# Fitting a nanobody to a Rhodobacterales peptidase

A tryptophan marked this site on a peptidase from Rhodobacterales. It lay in a strand with its backbone available for hydrogen bonding, flanked by other aromatic residues and by helices rich in charged side chains.

Target sequence: MKKNFFDIGVLALGLALGFGGLSTAHAKPKVTETIKTYAVSATSVAGLVQEMNEKGPKGFWAFTDWYVRWTGDCKLSVTVDITLPKHKNPAKMPAEVRTKFDAMLAALTEHERQHGRHGIAAAQEIEAAGCAGGDAILKKYNAIDVKFDKTTDHGRKKGVVLR

Starting nanobody: EVQLVESGGGLVQPGGSLRLSCAASGFTFTNYRMAWFRQAPGKEREGVSGIRTFNGNTYYADSVKGRFTISSDNAKNTVYLQMNSLRPEDTAVYYCARGETGRGFILLPDFFDYWGKGTLVTVSS

Structure prediction before any mutation:
Amino acid sequence: MKKNFFDIGVLALGLALGFGGLSTAHAKPKVTETIKTYAVSATSVAGLVQEMNEKGPKGFWAFTDWYVRWTGDCKLSVTVDITLPKHKNPAKMPAEVRTKFDAMLAALTEHERQHGRHGIAAAQEIEAAGCAGGDAILKKYNAIDVKFDKTTDHGRKKGVVLR
Amino acid sequence: EVQLVESGGGLVQPGGSLRLSCAASGFTFTNYRMAWFRQAPGKEREGVSGIRTFNGNTYYADSVKGRFTISSDNAKNTVYLQMNSLRPEDTAVYYCARGETGRGFILLPDFFDYWGKGTLVTVSS
């Protein structure tokens, strides 16, 4: 407490002239997250893999959409829509299968939430820029999503596996 | 050959309704997102609404939200735009566009690689 004398006002003495942005230092876009599920019911690893391959969005086991938009006065909103598998009757899975599925699902869920965080980060950067160059920022974060899947092998390197 | 063919444009009074259709061919429809853009005279082309065809998720420009509804019939490879409560500022050529499959649903022209020829919507008393 006593050692935190650094006053932003002291630093601003050299910069306060013509700088009006100090009161808007932290952007907070409005975020709406929705989780949708598709049902799986197999009780074997092979059966679960087959169901997710067939029922998952576009053959993925999960998918995240994000949508950034802003108003003329640069108020940012983000919608994050996540689709995940959900087992209809978890108690019907043998314990070993249930443990593997739950571990995979936890990793898959975190992988998809990271995709959502990329959309949120895009909105934060756009708001901090006063909505200048929003198109270029969106292109950058779309490329970050592609790289994220490539470098993690669609999450497989971080536990999105079922064997 | 990729083709996008819009129809349903016309002259309508303020407060009226129109339904646009976009028939798509030459590609796997569910592999792509589809969108409607519009261009008024002297203005840049702007995003109106989009749909990710494989999961049905939809997105709207704020200026049309609540008035316009995008939908698709994946069996017919067709995208629709139901336009209600039309206003003079909705007057434009409306374009159907096919877009990239990235996670970000981005209603900007650079993210769309094929375009229809457009259909004219005129809202005038």

All structures and effects on binding described here were computed, and none was measured. Numbering is sequential along each chain and follows no antibody scheme.

In the starting model, the nanobody's CDR2 lay across target Phe63, Asp65 and Tyr67. CDR3 paired with the backbone of the tryptophan, Trp66, and reached the helices. Each design was made from the best one so far, the incumbent.

## 1. Phe54→Tyr

Phe54→Tyr in CDR2 was predicted to be very harmful. The phenylalanine had rested against target Pro57, Lys58 and Phe63, and the variant could not be placed reliably on the target. Tyrosine adds only a hydroxyl, which may have lacked room or an available partner in this setting.

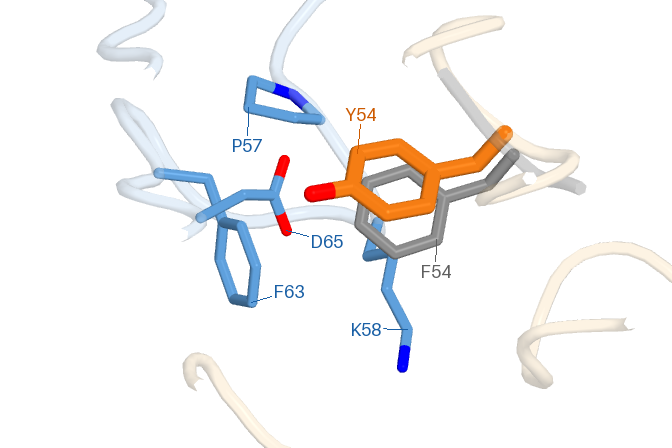
Phe54→Tyr near target Pro57, Lys58, Phe63 and Asp65, with the old side chain gray, the new one orange and target residues blue. These views use one predicted model apiece and draw its polar contacts as dashes; some don't hold up in repeat predictions, and the text doesn't count them.

## 2. Tyr59→Trp, Gly104→Glu, Phe111→Tyr

Combining Tyr59→Trp in CDR2 with Gly104→Glu and Phe111→Tyr in CDR3 gave a far poorer predicted binder. No convincing complex emerged. The original rings had leaned on target Tyr67 and Lys139, respectively, while the glycine grazed target Trp66, Asn142 and Asp145. A glutamate there could crowd the site and repel Asp145, although either enlarged ring might also have interfered.

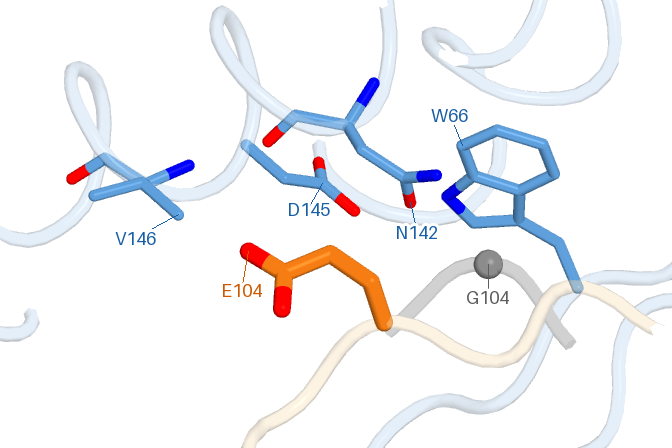
Gly104→Glu beside target Trp66, Asn142, Asp145 and Val146.

## 3. Asn31→Gln, Arg103→Leu, Asp110→Tyr

With Asn31→Gln in CDR1 and Arg103→Leu and Asp110→Tyr in CDR3, the design ranked far lower. Its position on the target was uncertain.

Binder Arg103 had formed salt bridges with target Glu112 and Asp149, hydrogen-bonded to His115, and lain against Phe63 and Asp145, while its backbone paired with Trp66. Leucine has neither the reach nor the charge for those salt bridges, making it the likeliest cause. However, the other replacements also put at risk Asn31's hydrogen bond to target Lys58 and Asp110's salt bridge to target Lys139.

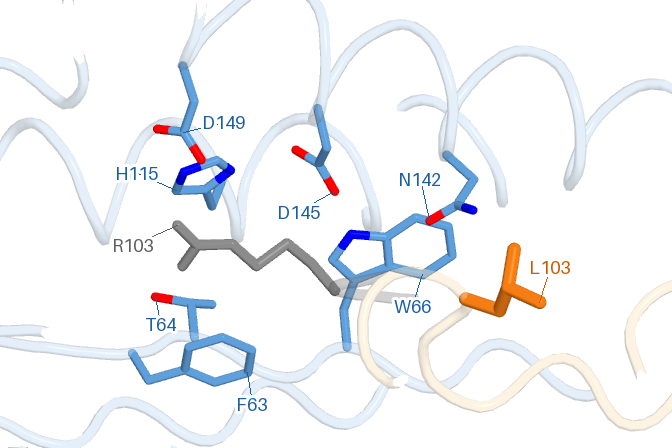
Arg103→Leu, laid onto the earlier design's pose, among target Phe63, Trp66, His115, Asp145 and Asp149.

## 4. Arg52→Asn

Arg52→Asn in CDR2 was predicted to be helpful, and this design became the incumbent. The arginine had pressed against target Phe63 and Asp65 and formed a salt bridge with the latter, whereas asparagine simply hydrogen-bonded to Asp65. Elsewhere, binder Asn31 lost its hydrogen bond to target Lys58, and Phe54 its contact with target Pro57.

These losses do not explain the gain. Perhaps a compact amide satisfied Asp65 with less crowding than a long, flexible arginine.

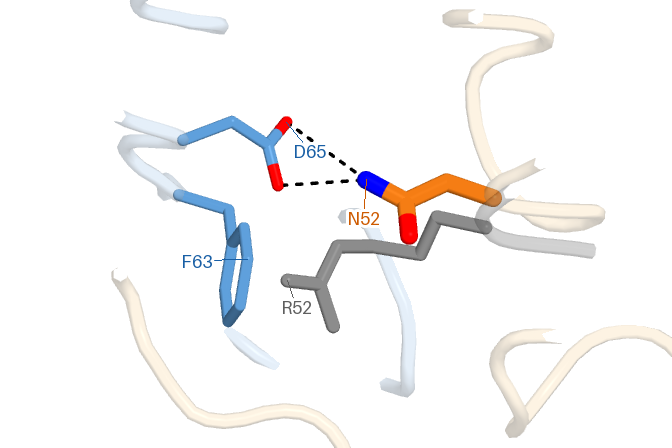
Arg52→Asn next to target Phe63 and Asp65.

## 5. Tyr59→Val, Ile106→Leu, Phe111→Leu

Adding Tyr59→Val, Ile106→Leu and Phe111→Leu to the Asn52 incumbent was expected to give a weaker binder. Val59 still met target Tyr67. In CDR3, Leu106 kept the contacts with target Leu138 and Asn142 and added Trp66, while Leu108 gained target Lys139. Leu111, however, only brushed target Asn142, where phenylalanine had covered both that residue and Lys139. Losing one or both broad aromatic faces may have outweighed the new contacts.

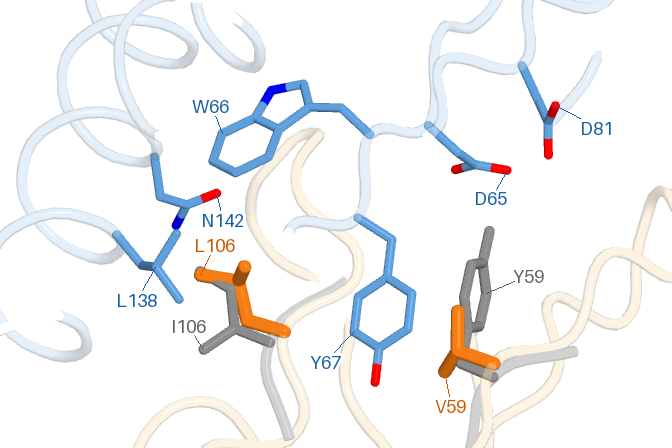
Ile106→Leu and Tyr59→Val with target Trp66, Tyr67, Leu138 and Asn142.

## 6. Ile106→Pro

The single replacement Ile106→Pro ranked far below the incumbent. Isoleucine had nestled against target Leu138 and Asn142, and with proline no dependable binding arrangement was found. Proline restricts the backbone and removes its amide hydrogen, so it may have distorted CDR3 just beside the pairing of binder Phe105 with target Trp66.

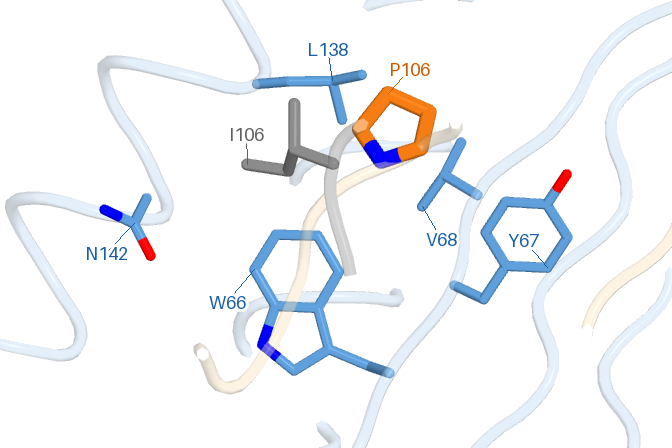
Ile106→Pro near target Trp66, Tyr67, Leu138 and Asn142.

## 7. Asn57→Asp, Gly104→Ser, Phe111→Asn

Together, Asn57→Asp, Gly104→Ser and Phe111→Asn were predicted to be strongly harmful. The model left the complex unresolved, and each replacement offered a possible reason. Asn57 in CDR2 had hydrogen-bonded to target Lys36 and Asp65 and touched Asp81, so an aspartate would face two acids. Serine added bulk close to target Trp66, and Asn111 lacked the ring that had covered target Lys139 and Asn142.

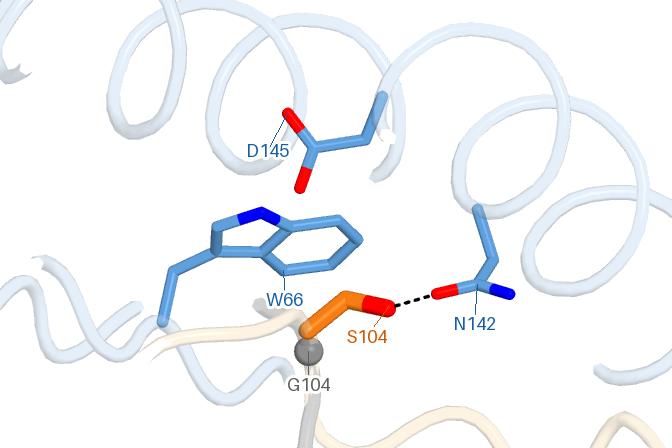
Gly104→Ser beside target Trp66, Asn142 and Asp145.

## 8. Phe54→Leu

Phe54→Leu made a much poorer predicted binder. In the incumbent, the ring sat against target Lys58 and Phe63, but the variant had no trustworthy placement. Leucine is also hydrophobic, which suggested that shape mattered here: a flat ring can lie along a lysine's methylenes and meet another aromatic more readily than a branched chain can.

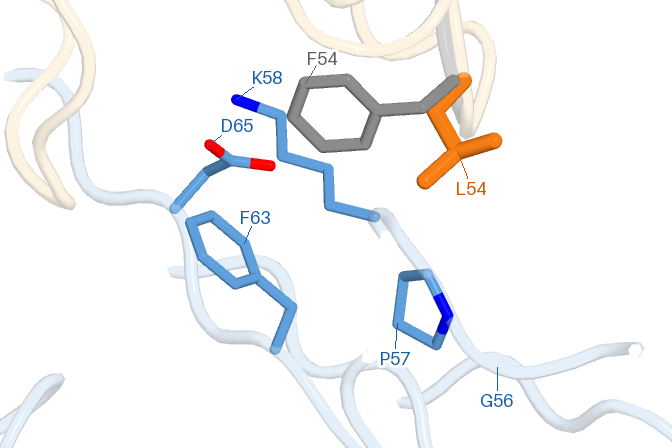
Phe54→Leu with target Pro57, Lys58, Phe63 and Asp65.

## 9. Asn57→Asp, Ile106→Leu, Phe111→Tyr

The design carrying Asn57→Asp, Ile106→Leu and Phe111→Tyr ranked far lower. Its contacts could not be assigned with confidence. Leu106 had been compatible with a defined complex in design 5, so suspicion fell more on the other two. Asp57 could have repelled target Asp65 and Asp81, or the hydroxyl of Tyr111 could have disturbed packing against target Lys139 and Asn142. Neither was tested alone.

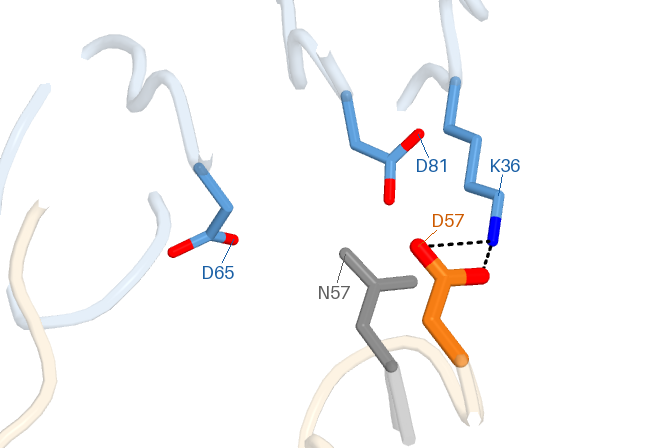
Asn57→Asp among target Lys36, Asp65 and Asp81.

## 10. Asn52→Gln, Tyr59→Phe, Leu108→Val

A far weaker binder was expected from Asn52→Gln, Tyr59→Phe and Leu108→Val. Although each was chemically conservative, together they left no clear binding mode. Glutamine lengthened the side chain that had hydrogen-bonded to target Asp65, phenylalanine removed a hydroxyl from the ring beside target Tyr67, and valine shortened the reach toward target Asp135. Exact length may have mattered, but the effects could not be separated.

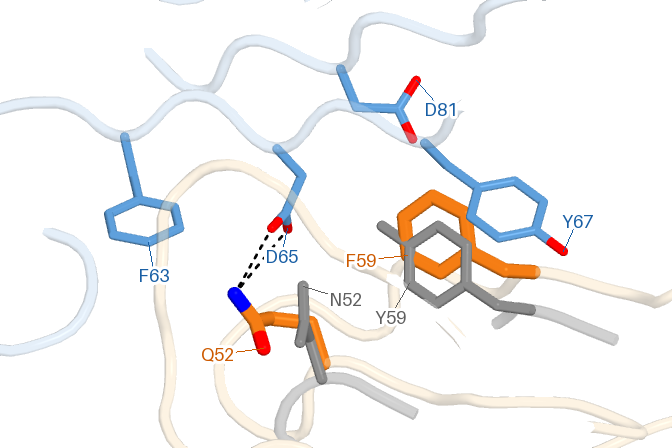
Tyr59→Phe and Asn52→Gln near target Phe63, Asp65, Tyr67 and Asp81.

## 11. Phe105→Glu

Phe105→Glu in CDR3 was predicted to do considerable harm. The phenylalanine had made a main-chain hydrogen bond with target Trp66 and rested against Tyr67, whereas the variant could not be positioned securely. Glutamate can make the same backbone bond, so the loss probably arose from the side chain, with a charge replacing a ring that may also have supported the loop.

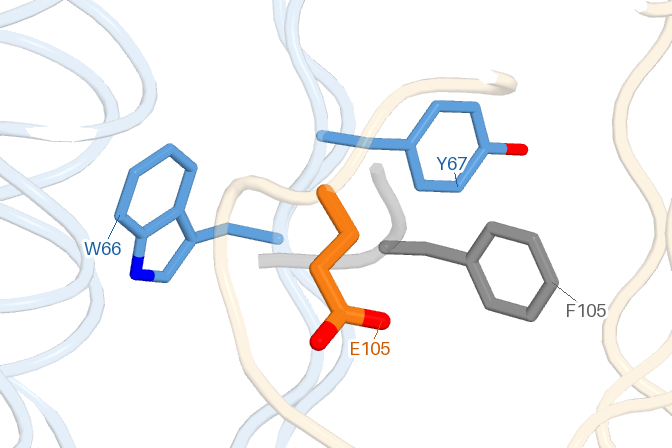
Phe105→Glu beside target Trp66 and Tyr67.

## 12. Phe54→Ala

With Phe54→Ala, the nanobody ranked far below the incumbent. No credible complex was modelled. A methyl group could hardly fill the space the ring had occupied against target Lys58 and Phe63, and the result agreed with the leucine variant in suggesting a need for aromatic surface.

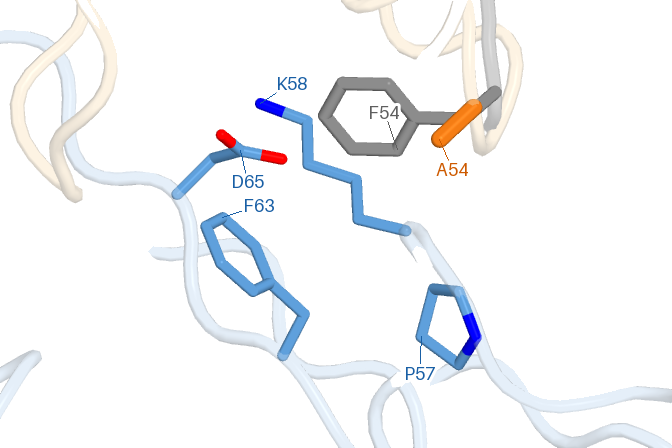
Phe54→Ala near target Pro57, Lys58, Phe63 and Asp65.

## 13. Phe54→Ile, Asn57→Asp, Tyr59→Glu

Three CDR2 replacements, Phe54→Ile, Asn57→Asp and Tyr59→Glu, produced a far poorer predicted binder. Its placement was unreliable. The design gave up the rings that had met target Lys58, Phe63 and Tyr67, and it brought two carboxylates toward a surface already bearing Asp65 and Asp81. Lost packing and charge repulsion plausibly both contributed.

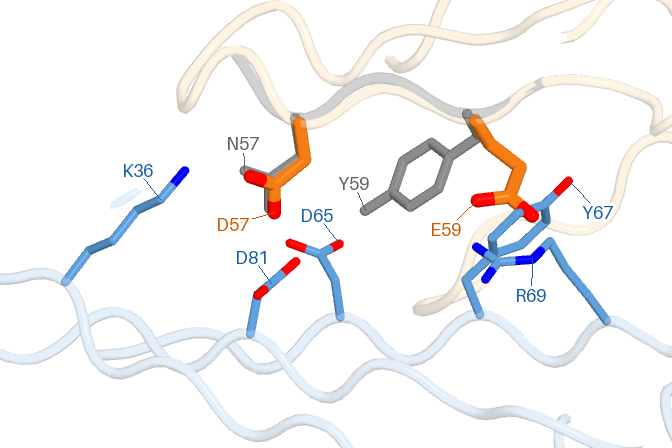
Asn57→Asp and Tyr59→Glu, laid onto the earlier design's pose, with target Lys36, Asp65, Tyr67, Arg69 and Asp81.

## 14. Gly104→Phe, Ile106→Thr, Leu107→Lys

In CDR3, Gly104→Phe, Ile106→Thr and Leu107→Lys were jointly predicted to be very harmful. The nanobody found no well-defined seat. A phenyl ring may not have fitted where glycine skimmed target Trp66, Asn142 and Asp145. Threonine also offered less nonpolar surface to target Leu138, and lysine put a charge where leucine had lightly touched target Tyr67.

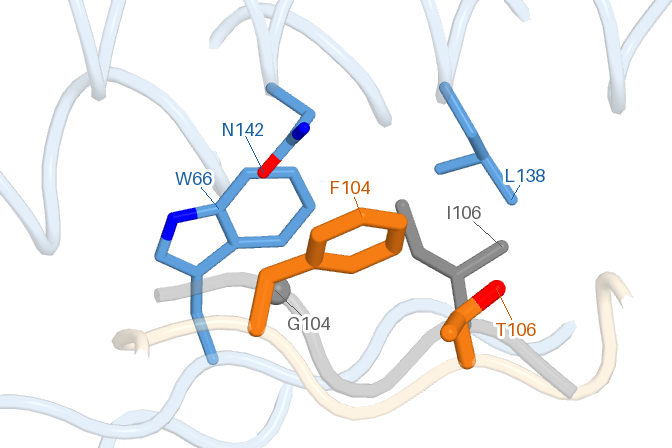
Gly104→Phe and Ile106→Thr with target Trp66, Leu138 and Asn142.

## 15. Thr101→Val

Thr101→Val in CDR3 was predicted to be harmless, ranking about level with the incumbent, and was not carried forward. Threonine's hydrogen bond to target Lys58 gave way to valine's packing against Lys58 and Phe63, and binder Phe54 regained target Pro57. The polar and nonpolar contacts seemed to be a roughly even trade.

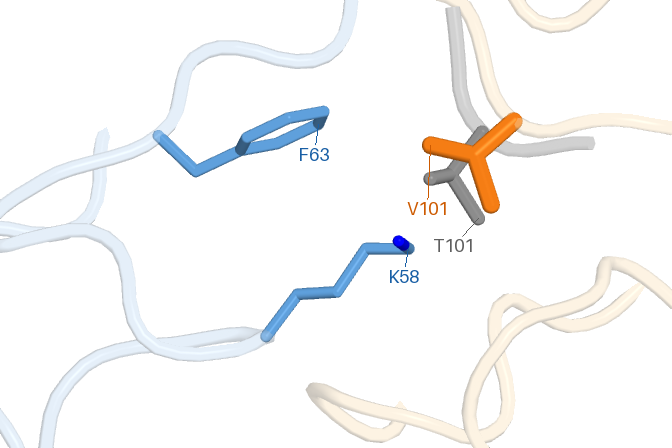
Thr101→Val next to target Lys58 and Phe63.

## 16. Thr30→Ser, Gly104→Ser, Leu108→Phe

The design with Thr30→Ser, Gly104→Ser and Leu108→Phe was expected to be a much weaker binder. It yielded no interpretable interface. Thr30 in CDR1 had only grazed target Lys58, so added bulk in CDR3 seemed the likelier cause, either at 104 near target Trp66 or at 108 against target Asp135. Every design replacing Gly104 had fared badly, though always with other replacements present.

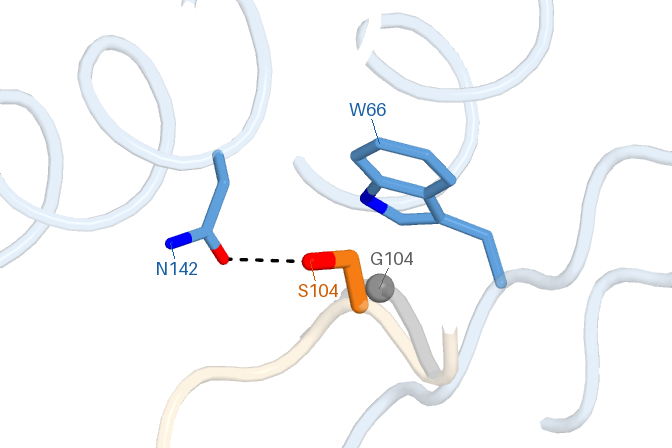
Gly104→Ser beside target Trp66 and Asn142.

## 17. Tyr32→Thr, Phe54→Tyr, Glu100→Asp

With Tyr32→Thr in CDR1, Phe54→Tyr in CDR2 and Glu100→Asp in CDR3, the design ranked higher and became the incumbent. Tyr54 stayed against target Lys58, gave up Phe63 and hydrogen-bonded to Asp65, while binder Asn57 lost its own bond to that aspartate. Asp100 made a backbone hydrogen bond to target Lys58, where glutamate had made no lasting contact. Neither residue at 32 steadily touched the target. Binder Asn31 and Leu108 gained packing against target Lys58 and Lys139, respectively, though binder Arg33 came near the like-charged Lys58.

The same tyrosine had ranked far lower in design 1, when Arg52 still engaged target Asp65. The smaller Asn52 may have left room for its hydroxyl, but Thr32 or Asp100 could also have adjusted the loops, so no single replacement earned the credit.

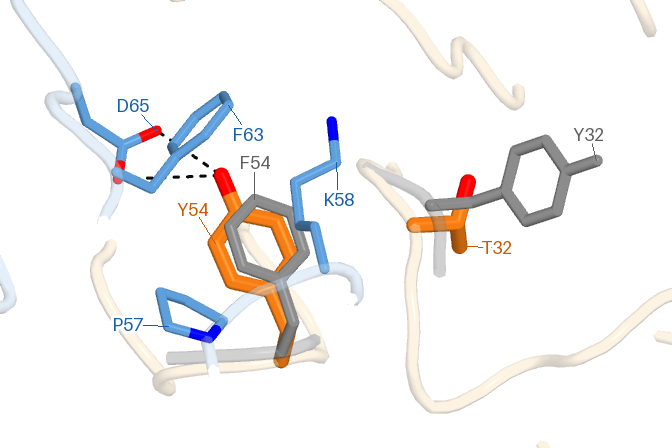
Phe54→Tyr and Tyr32→Thr with target Pro57, Lys58, Phe63 and Asp65.

## The resulting nanobody

Design 17 was the best overall, carrying Tyr32→Thr, Arg52→Asn, Phe54→Tyr and Glu100→Asp. It ranked far higher than the start, and its interface was predicted with moderate confidence.

Final sequence: EVQLVESGGGLVQPGGSLRLSCAASGFTFTNTRMAWFRQAPGKEREGVSGINTYNGNTYYADSVKGRFTISSDNAKNTVYLQMNSLRPEDTAVYYCARGDTGRGFILLPDFFDYWGKGTLVTVSS

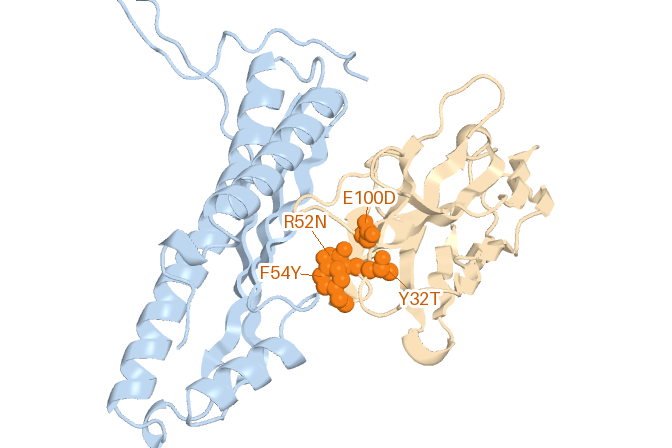
The whole final complex, with the target pale blue, the binder pale orange and side chains that differ from the start as orange spheres.

## What this target wants from a binder

In CDR2, the predictions favored neutral hydrogen-bonding side chains: Asn52, Tyr54 and Asn55 around target Asp65, and Asn57 toward target Lys36 and Asp81. Position 54 did best with a ring against target Lys58, though the choice of ring depended on the surrounding sequence. Tyr59 remained against target Tyr67.

In CDR3, the favored designs kept Arg103 bridging to target Glu112 and Asp149, glycine at 104, and the backbones of Arg103 and Phe105 paired with target Trp66. Hydrophobic Ile106, Leu108 and Phe111 covered the target helix from Asp135 to Asn142, and Asp110 matched its Lys139.

The predictions argued most directly against leucine or alanine at binder position 54, glutamate at 105 and proline at 106. Less certainly, because the evidence came from combined replacements, they disfavored an acid at 57, added bulk at 104, the loss of Arg103, and changes to the rings at 59 and 111.